# Fitting an antibody to a sheet of mixed chemistry

The DUF2442 domain-containing protein from Desulfosporosinus poses an awkward chemical problem. At the site considered here, greasy valines and isoleucines share a few β-strands with charged and polar side chains, and the bordering loops carry several acids. A binder has to cover the hydrocarbon without stripping those charges of water and leaving them unpaired.

Target sequence: MIPPKVKEVVATNDYSLIVTFDNAVIKQYNMQNMIQHPRFLSLKNKALFMTVKVEMGGYGVSWDSEIDLSENELWTQGIEM

Starting antibody Fv: VH: QVQLVQSGAEVKKPGSSVKVSCKASGGTFSKLIISWVRQAPGQGLEWMGWIGPRVGVSNYAQKFQGRVIITADESSNTAYMELNSLKSEDTAVYYCAKILRRISDGNHLVILNAYDIWGQGTMVTVSS VL: DIVLTQTPLSLPVSLGDQASISCRSSQSLLDSDGNNKLHWYLQKPGQSPKLLIYKASNRFSGVPDRFSGSGSGTDFTLKISRVEAEDLGVYFCSQDMRVFLATFGAGTKLELK

Co-folded model of the target and the binder:
Amino acid sequence: MIPPKVKEVVATNDYSLIVTFDNAVIKQYNMQNMIQHPRFLSLKNKALFMTVKVEMGGYGVSWDSEIDLSENELWTQGIEM
Amino acid sequence: QVQLVQSGAEVKKPGSSVKVSCKASGGTFSKLIISWVRQAPGQGLEWMGWIGPRVGVSNYAQKFQGRVIITADESSNTAYMELNSLKSEDTAVYYCAKILRRISDGNHLVILNAYDIWGQGTMVTVSS
Amino acid sequence: DIVLTQTPLSLPVSLGDQASISCRSSQSLLDSDGNNKLHWYLQKPGQSPKLLIYKASNRFSGVPDRFSGSGSGTDFTLKISRVEAEDLGVYFCSQDMRVFLATFGAGTKLELK
């Protein structure tokens, strides 16, 4: 099954992503452990974390060209709300 | 049909806190998304924040960040809104409301937006 | 932040009149899937708000067909074809372009002349 595309993302103050998919499902993706990983370490800067945006075409979310998460990761590992 | 029943009116002094409850019945509490909205006397509606009880995640309007705590207790099907450091301008009716949702194909809950069910409101008066 | 401006703020009517209430948004409320994230509520005196119209034009369950919503993008209208006494109160438009984050217009009071 092809995962739905990301329509909207909202960052929370407690390092969660609230992800709305184009099928109108909403999932919570917890970043607490991910920001300990070297790839995501810069996101401990909360101001940067809050800048998350949807990639063109809805194929994921990003904070810059090097820090992103795919729609598949968000869909399969997110918890439906 | 979901019903939301709120706790009774409160009179508070400046600098104190209030915790308003919102008990849900007639549905599955973990599947609700509950928002809190207030209305000062004779004025419009002001969104405060929300909670998703299944995951326990909440988020707040920037104006209330640091003063509001929104929580949920699944064992009692109750959401709570606590507002700290009360000021006279916090005098208002406080409402809880749920997001309109529908079960889609494949048993996913999808959002249709808007608040379809509101609690009856809780008057909180802050005065000396 | 998205600002909703309602006009008029007060709308005196006689029973049986047609009424029309405007809501204008500072930004487009048309999302990427073609839905207008604009909703209408009625708050009767002493009561909590009740949902009338969601996504600009969809009547919520139990809402009489004399209520209709129209518009797209930034300009929206709620119409009541024949005002009844039970329709009196304050009408609010609301938007939620960001998920769960709502803002509201200041309200339009529908009242008898």

All structures and binding outcomes described here were computed rather than measured. Antibody residues carry H: for the heavy chain or L: for the light chain and are numbered sequentially along each; target residues have no prefix. Each mutant was compared with the baseline, the best design up to that point, and its substitutions were kept only where stated.

## 1. H:I111M/L:V99K

H:I111 in CDR-H3 rested against I26, while L:V99 in CDR-L3 lay over E8 and V10. Under these substitutions, predicted affinity moved sharply downward.

The methionine kept I26 and added a backbone hydrogen bond with A24. The lysine retained a backbone bond to E8 but shifted onto T20 and I26. Leaving V10 and bringing charge to a greasy surface may have been costly, though neither substitution was tested alone.

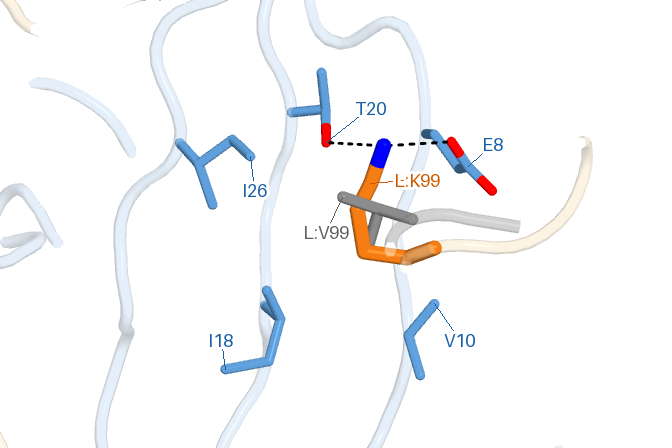
L:V99K near E8, V10, T20 and I26, with the old side chain gray, the new one orange and target residues blue. Only one of the repeated predictions is pictured each time, with dashes for its possible hydrogen bonds; only those that persist from model to model count as bonds in the text.

## 2. H:H108K

H:H108 in CDR-H3 contacted V25, W75 and E80, hydrogen-bonding to the last. Predicted affinity after the substitution was essentially unchanged.

The lysine merely grazed D22, which suggests that the histidine's contacts were dispensable.

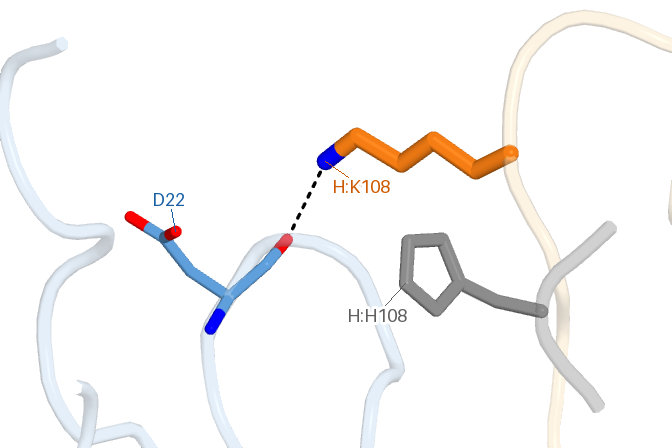
H:H108K beside D22, with the old binder laid onto the new pose.

## 3. H:L109F/L:V99S

H:L109 in CDR-H3 hydrogen-bonded through its backbone to E80, and L:V99 covered E8 and V10. Introducing the pair was predicted to lower binding.

The phenylalanine only brushed A24. The serine gained a hydrogen bond to E8 but gave up the valine's packing, possibly a poor trade, although either substitution could be responsible.

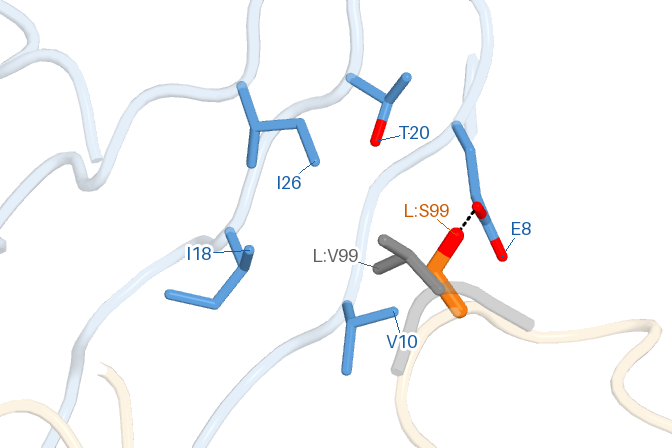
L:V99S among E8, V10, I18, T20 and I26.

## 4. H:R101T

H:R101 in CDR-H3 hydrogen-bonded to the backbone of M81. For modelled binding, threonine was beneficial, and this mutant became the baseline.

H:T101 made only light contact with I26. Elsewhere, H:R102 settled against A24 and L:V99 against I18, while H:H108 left V25. The shorter side chain probably helped by letting the surrounding loops sit differently.

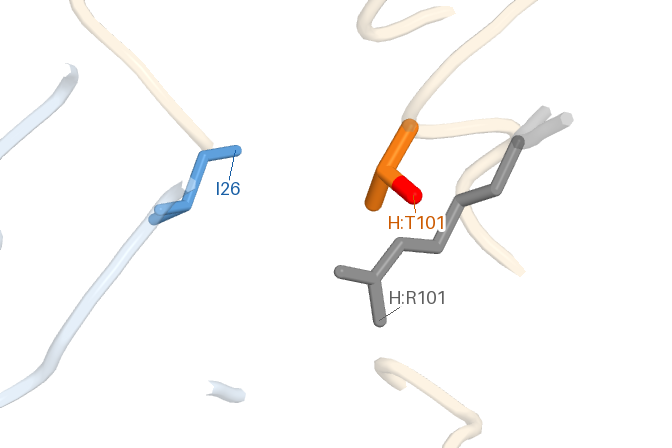
H:R101T beside I26, with the old binder laid onto the new pose.

## 5. H:W50Y/L:D33T

H:W50 in CDR-H2 lay against I18 and M81, and L:D33 in CDR-L1 formed a salt bridge with K7. The mutant was a weaker predicted hit than the baseline.

The smaller tyrosine scarcely reached T12 and I18, while the threonine touched K7 without pairing its charge. Lost hydrophobic cover, the lost salt bridge or both could explain the drop.

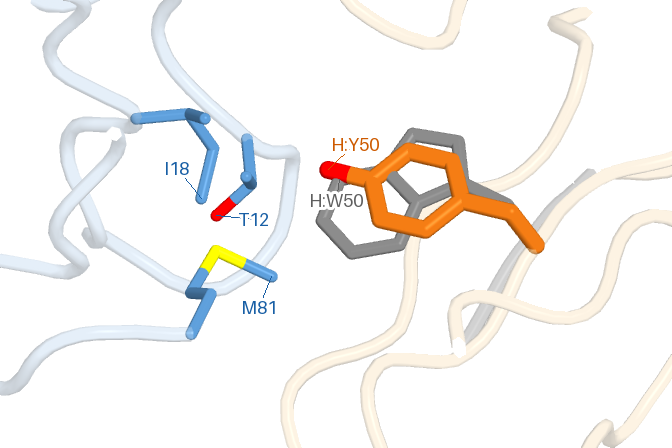
H:W50Y with T12, I18 and M81.

## 6. H:N59H/L:F100I

H:N59 in CDR-H2 touched T12 and hydrogen-bonded to the N13 backbone; L:F100 in CDR-L3 spanned I18, I26 and M81. Our model estimated that the substitutions greatly diminished binding.

The histidine moved to V10, and the isoleucine only skimmed I26. Among other shifts, H:I33 lost M81 and L:V99 lost V10. Isoleucine probably lacked the ring's reach across this hydrophobic patch, though losing the N13 bond may also have mattered.

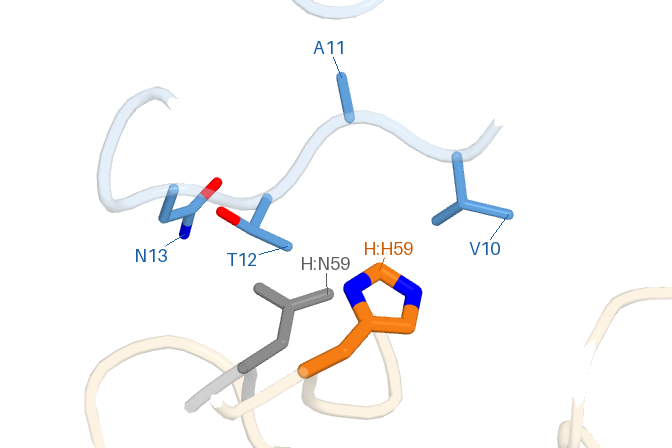
H:N59H alongside V10, A11, T12 and N13.

## 7. H:S58T/H:R102Y

H:S58 in CDR-H2 just brushed T12 and D14. H:R102 in CDR-H3 leaned on A24 and hydrogen-bonded to its backbone. Under this pair, computed affinity moved upward, and both substitutions were carried forward.

The threonine remained peripheral, while the tyrosine stayed on A24 without the hydrogen bond. H:L109 gained packing with N23 and A24, and H:R54 with M81, whereas H:W50 lost M81 and L:V99 lost I18 and its bond to E8. A better fit around A24 is plausible, but neither substitution can take sole credit.

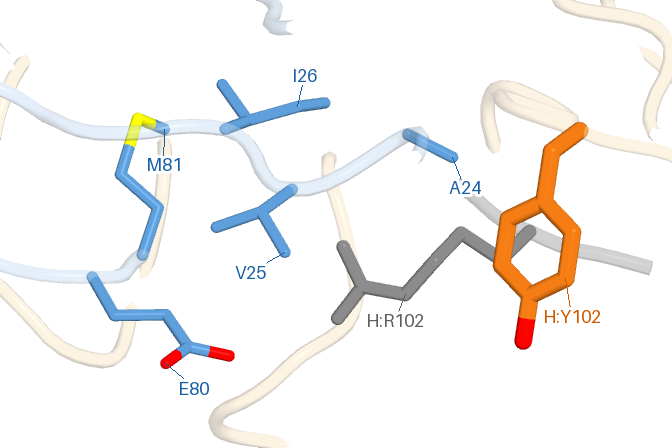
H:R102Y with A24, V25, I26, E80 and M81.

## 8. H:K31R/L:N35V

H:K31 in CDR-H1 had no lasting contact with the target, and L:N35 in CDR-L1 grazed K7. Predicted affinity after the substitutions was reduced.

The arginine formed a salt bridge with E80, but the valine held no contact, L:D31 lost its salt bridge to K7, and H:Q65 no longer packed against N13. Exposed ion pairs compete with water, so the new one may have been worth too little to cover these losses.

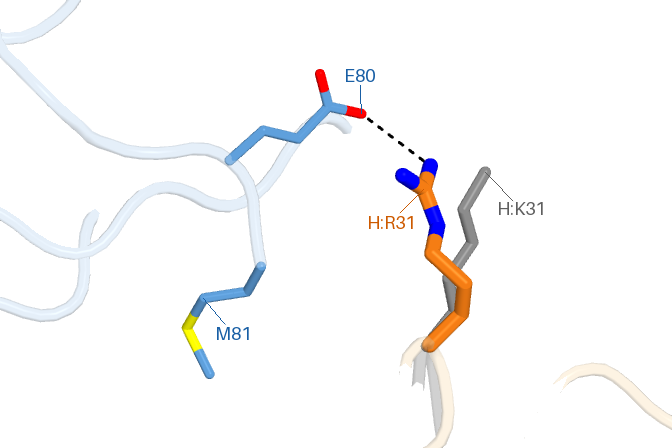
H:K31R near E80 and M81.

## 9. H:G52D/L:R98Q

H:G52 in CDR-H2 sat just within reach of M81, while L:R98 in CDR-L3 lightly touched V10, A11 and M50. Introducing these substitutions was predicted to lower binding severely.

The complex could not be modelled reliably, so there were no new contacts to interpret. One guess is that aspartate fitted poorly in a space that had held only glycine.

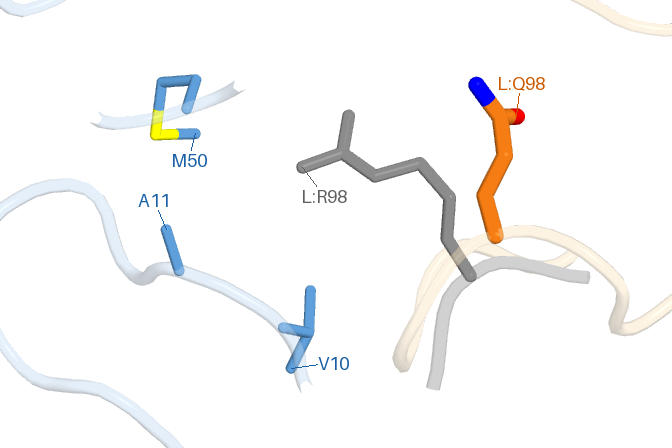
L:R98Q near V10, A11 and M50, with the mutant laid onto the earlier design's pose.

## 10. H:V55G/H:I111T

H:V55 in CDR-H2 nestled against Q28 and M81, and H:I111 now contacted K7, T20, D22 and A24. For predicted binding, the pair was very harmful.

The glycine lost hold of the target, and the threonine only skimmed T20 and A24. H:R54 and H:V57 also came off M81, although H:W50 regained it. Trimming nonpolar side chains in two loops likely removed too much packing.

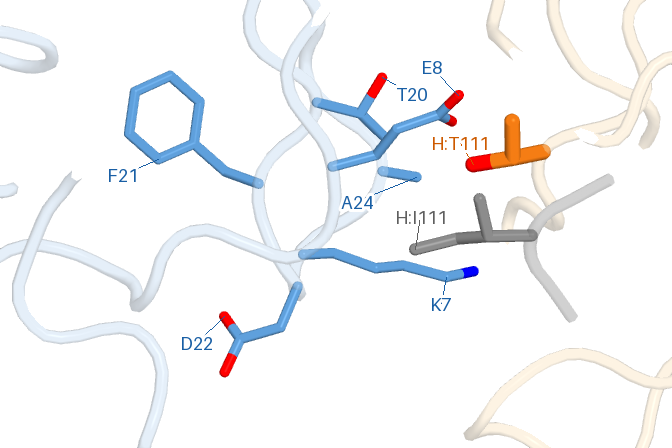
H:I111T among K7, T20, D22 and A24.

## 11. H:L109Y

H:L109 now rested on N23 and A24. With tyrosine there, the binder was a predicted hit comparable to the baseline.

The ring kept the same partners, with some reshuffling of contacts elsewhere. This spot apparently had room for a larger side chain but offered no reward for it.

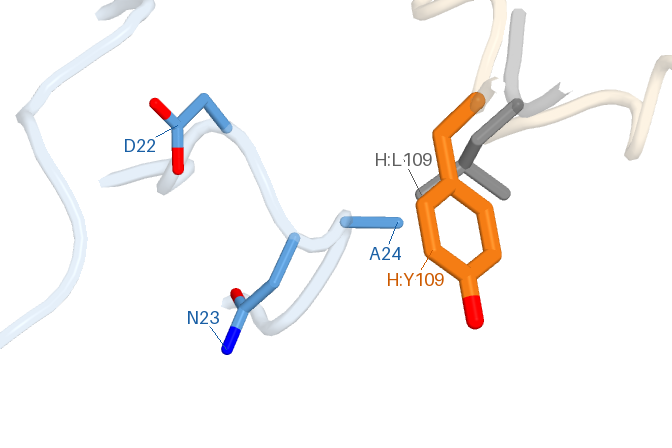
H:L109Y beside D22, N23 and A24.

## 12. L:V99P/L:L101Q

In CDR-L3, L:V99 covered E8 and V10, while L:L101 made no consistent contact. Our model estimated that the substitutions boosted binding, and both joined the baseline.

The proline lay along E8, V9 and V10, and the glutamine brushed V10 and A11, although H:I111 lost T20 and D22. Proline cannot donate a backbone hydrogen bond, but this position's bond to E8 had already gone. Its ring may have steadied the loop against the strand; the glutamine's share is unknown.

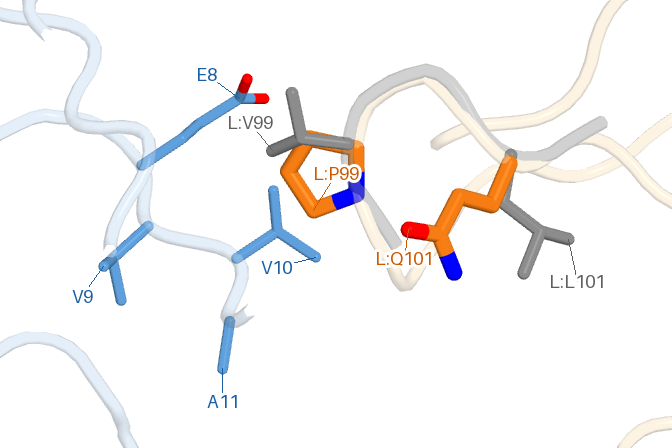
L:V99P/L:L101Q along E8, V9, V10 and A11.

## 13. L:P99T

L:P99 ran along the strand from E8 to V10. Under the change to threonine, predicted affinity hardly moved.

The threonine hydrogen-bonded to E8 and stayed against V10, so proline's rigidity seemed unnecessary. Valine, proline and threonine could all cover V10, whereas lysine and serine had not, which hints that this contact mattered.

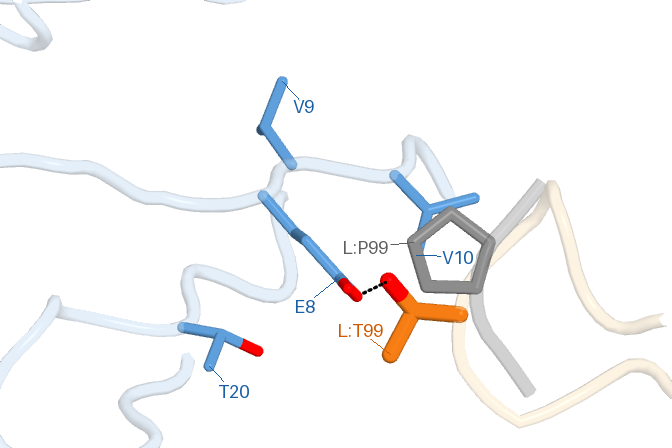
L:P99T with E8, V9, V10 and T20.

## 14. L:R98N

L:R98 had only a glancing contact with V10. Computed affinity after the substitution was about the same.

The asparagine made no lasting contact, so the arginine appeared expendable. That shifts suspicion for mutant 9 toward H:G52D, although the baseline and the replacement differed there.

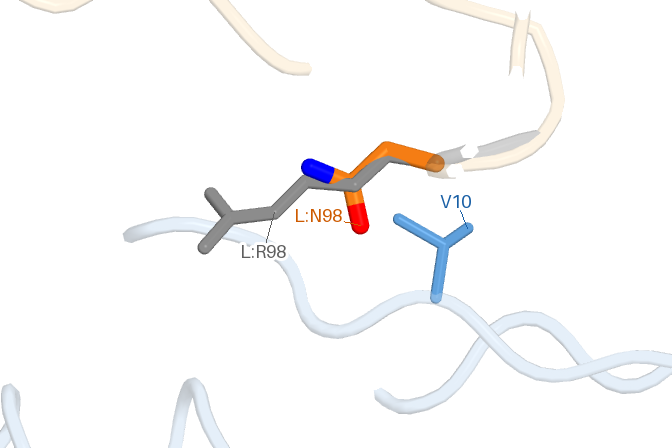
L:R98N near V10.

## 15. H:T58I/L:N35Q

H:T58 skimmed T12 and D14, and L:N35 skimmed K7. Introducing the pair was predicted to leave binding intact.

The isoleucine just reached T12, and the glutamine held no contact. Both positions were probably too peripheral for these changes to register.

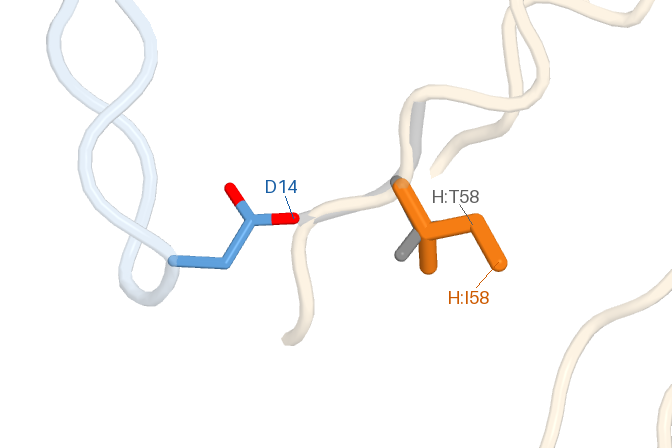
H:T58I near D14.

## 16. H:G52R/H:R54K

In CDR-H2, H:G52 grazed M81 and H:R54 pressed against it. For modelled binding, these substitutions were highly harmful.

The new arginine lay against M81 and hydrogen-bonded to its backbone, but the lysine scarcely reached that residue. H:I33 and H:V55 both lost M81, and H:V55 also lost Q28. Bulk at H:52 may have displaced its neighbours, consistent with mutant 9, though neither mutant isolated the position.

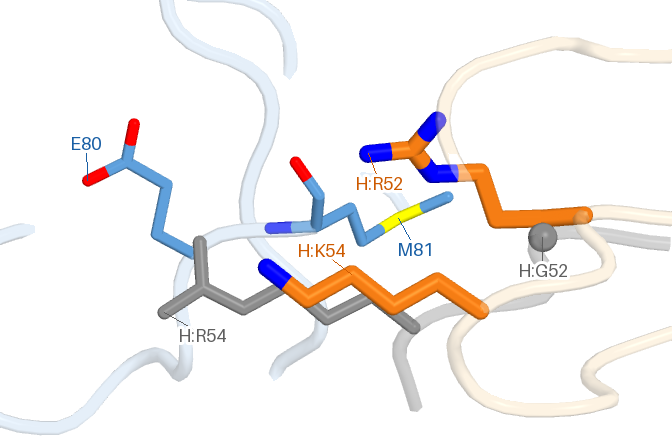
H:G52R/H:R54K beside E80 and M81.

## 17. H:V55N

H:V55 sat against Q28 and M81. The asparagine mutant was predicted to be a hit on a par with the baseline.

Its amide hydrogen-bonded to Q28 while the side chain stayed on M81. Unlike glycine, it kept both partners, which probably explains why a polar residue was tolerated.

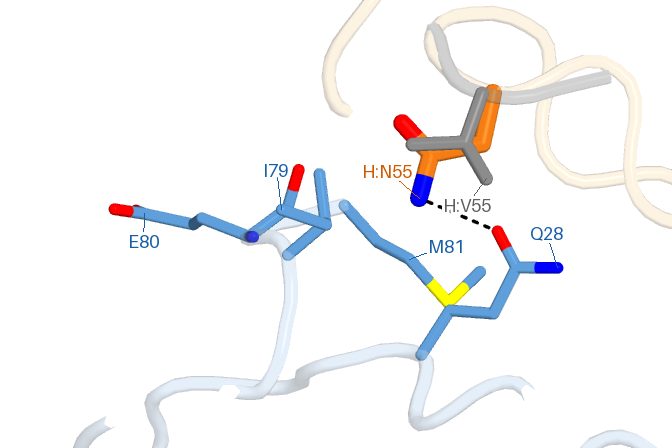
H:V55N with Q28, I79, E80 and M81.

## The best design and what this target wants

Mutant 12 was the best overall, with far better predicted binding than the start and a confidently modelled interface. It carried H:S58T/H:R101T/H:R102Y/L:V99P/L:L101Q.

Final sequence: VH: QVQLVQSGAEVKKPGSSVKVSCKASGGTFSKLIISWVRQAPGQGLEWMGWIGPRVGVTNYAQKFQGRVIITADESSNTAYMELNSLKSEDTAVYYCAKILTYISDGNHLVILNAYDIWGQGTMVTVSS VL: DIVLTQTPLSLPVSLGDQASISCRSSQSLLDSDGNNKLHWYLQKPGQSPKLLIYKASNRFSGVPDRFSGSGSGTDFTLKISRVEAEDLGVYFCSQDMRPFQATFGAGTKLELK

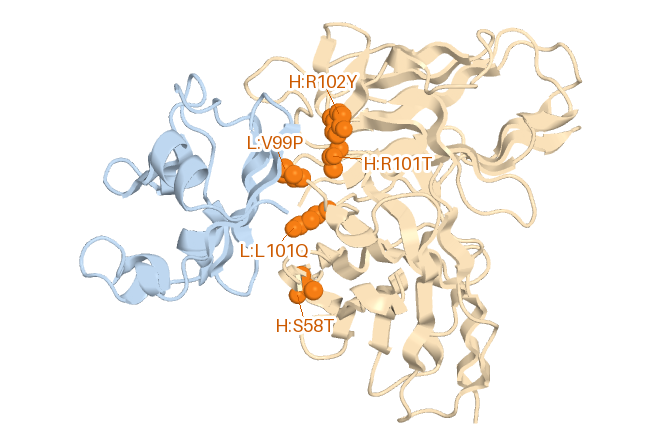
The final complex, with the target pale blue, the binder pale orange and side chains that differ from the start as orange spheres.

The predictions favored broad nonpolar cover of I18, I26 and M81. That meant large aromatics at H:W50 and L:F100, with H:I33, H:R54, H:V55 and H:V57 gathered around M81 and glycine left at H:52. In CDR-H3, they preferred threonine to arginine at H:101, the only gain traced to a single substitution, alongside substantial side chains around A24 at H:Y102, H:L109 and H:I111. At L:99, they favored a compact residue that reached V10, such as proline or threonine.

The target's polar groups had matching partners: L:D33 paired with K7, L:K37 and H:N113 met E8, and H:N59, H:Q65 and the H:Y60 backbone hydrogen-bonded to N13.

The warnings are less certain because they came from paired substitutions. The predictions argued against shrinking the main packing residues, crowding H:52, placing lysine at L:99 or giving up salt bridges to K7. They also gave little reason to chase a new hydrogen bond or salt bridge at the expense of nonpolar cover on V10, I18, I26 and M81.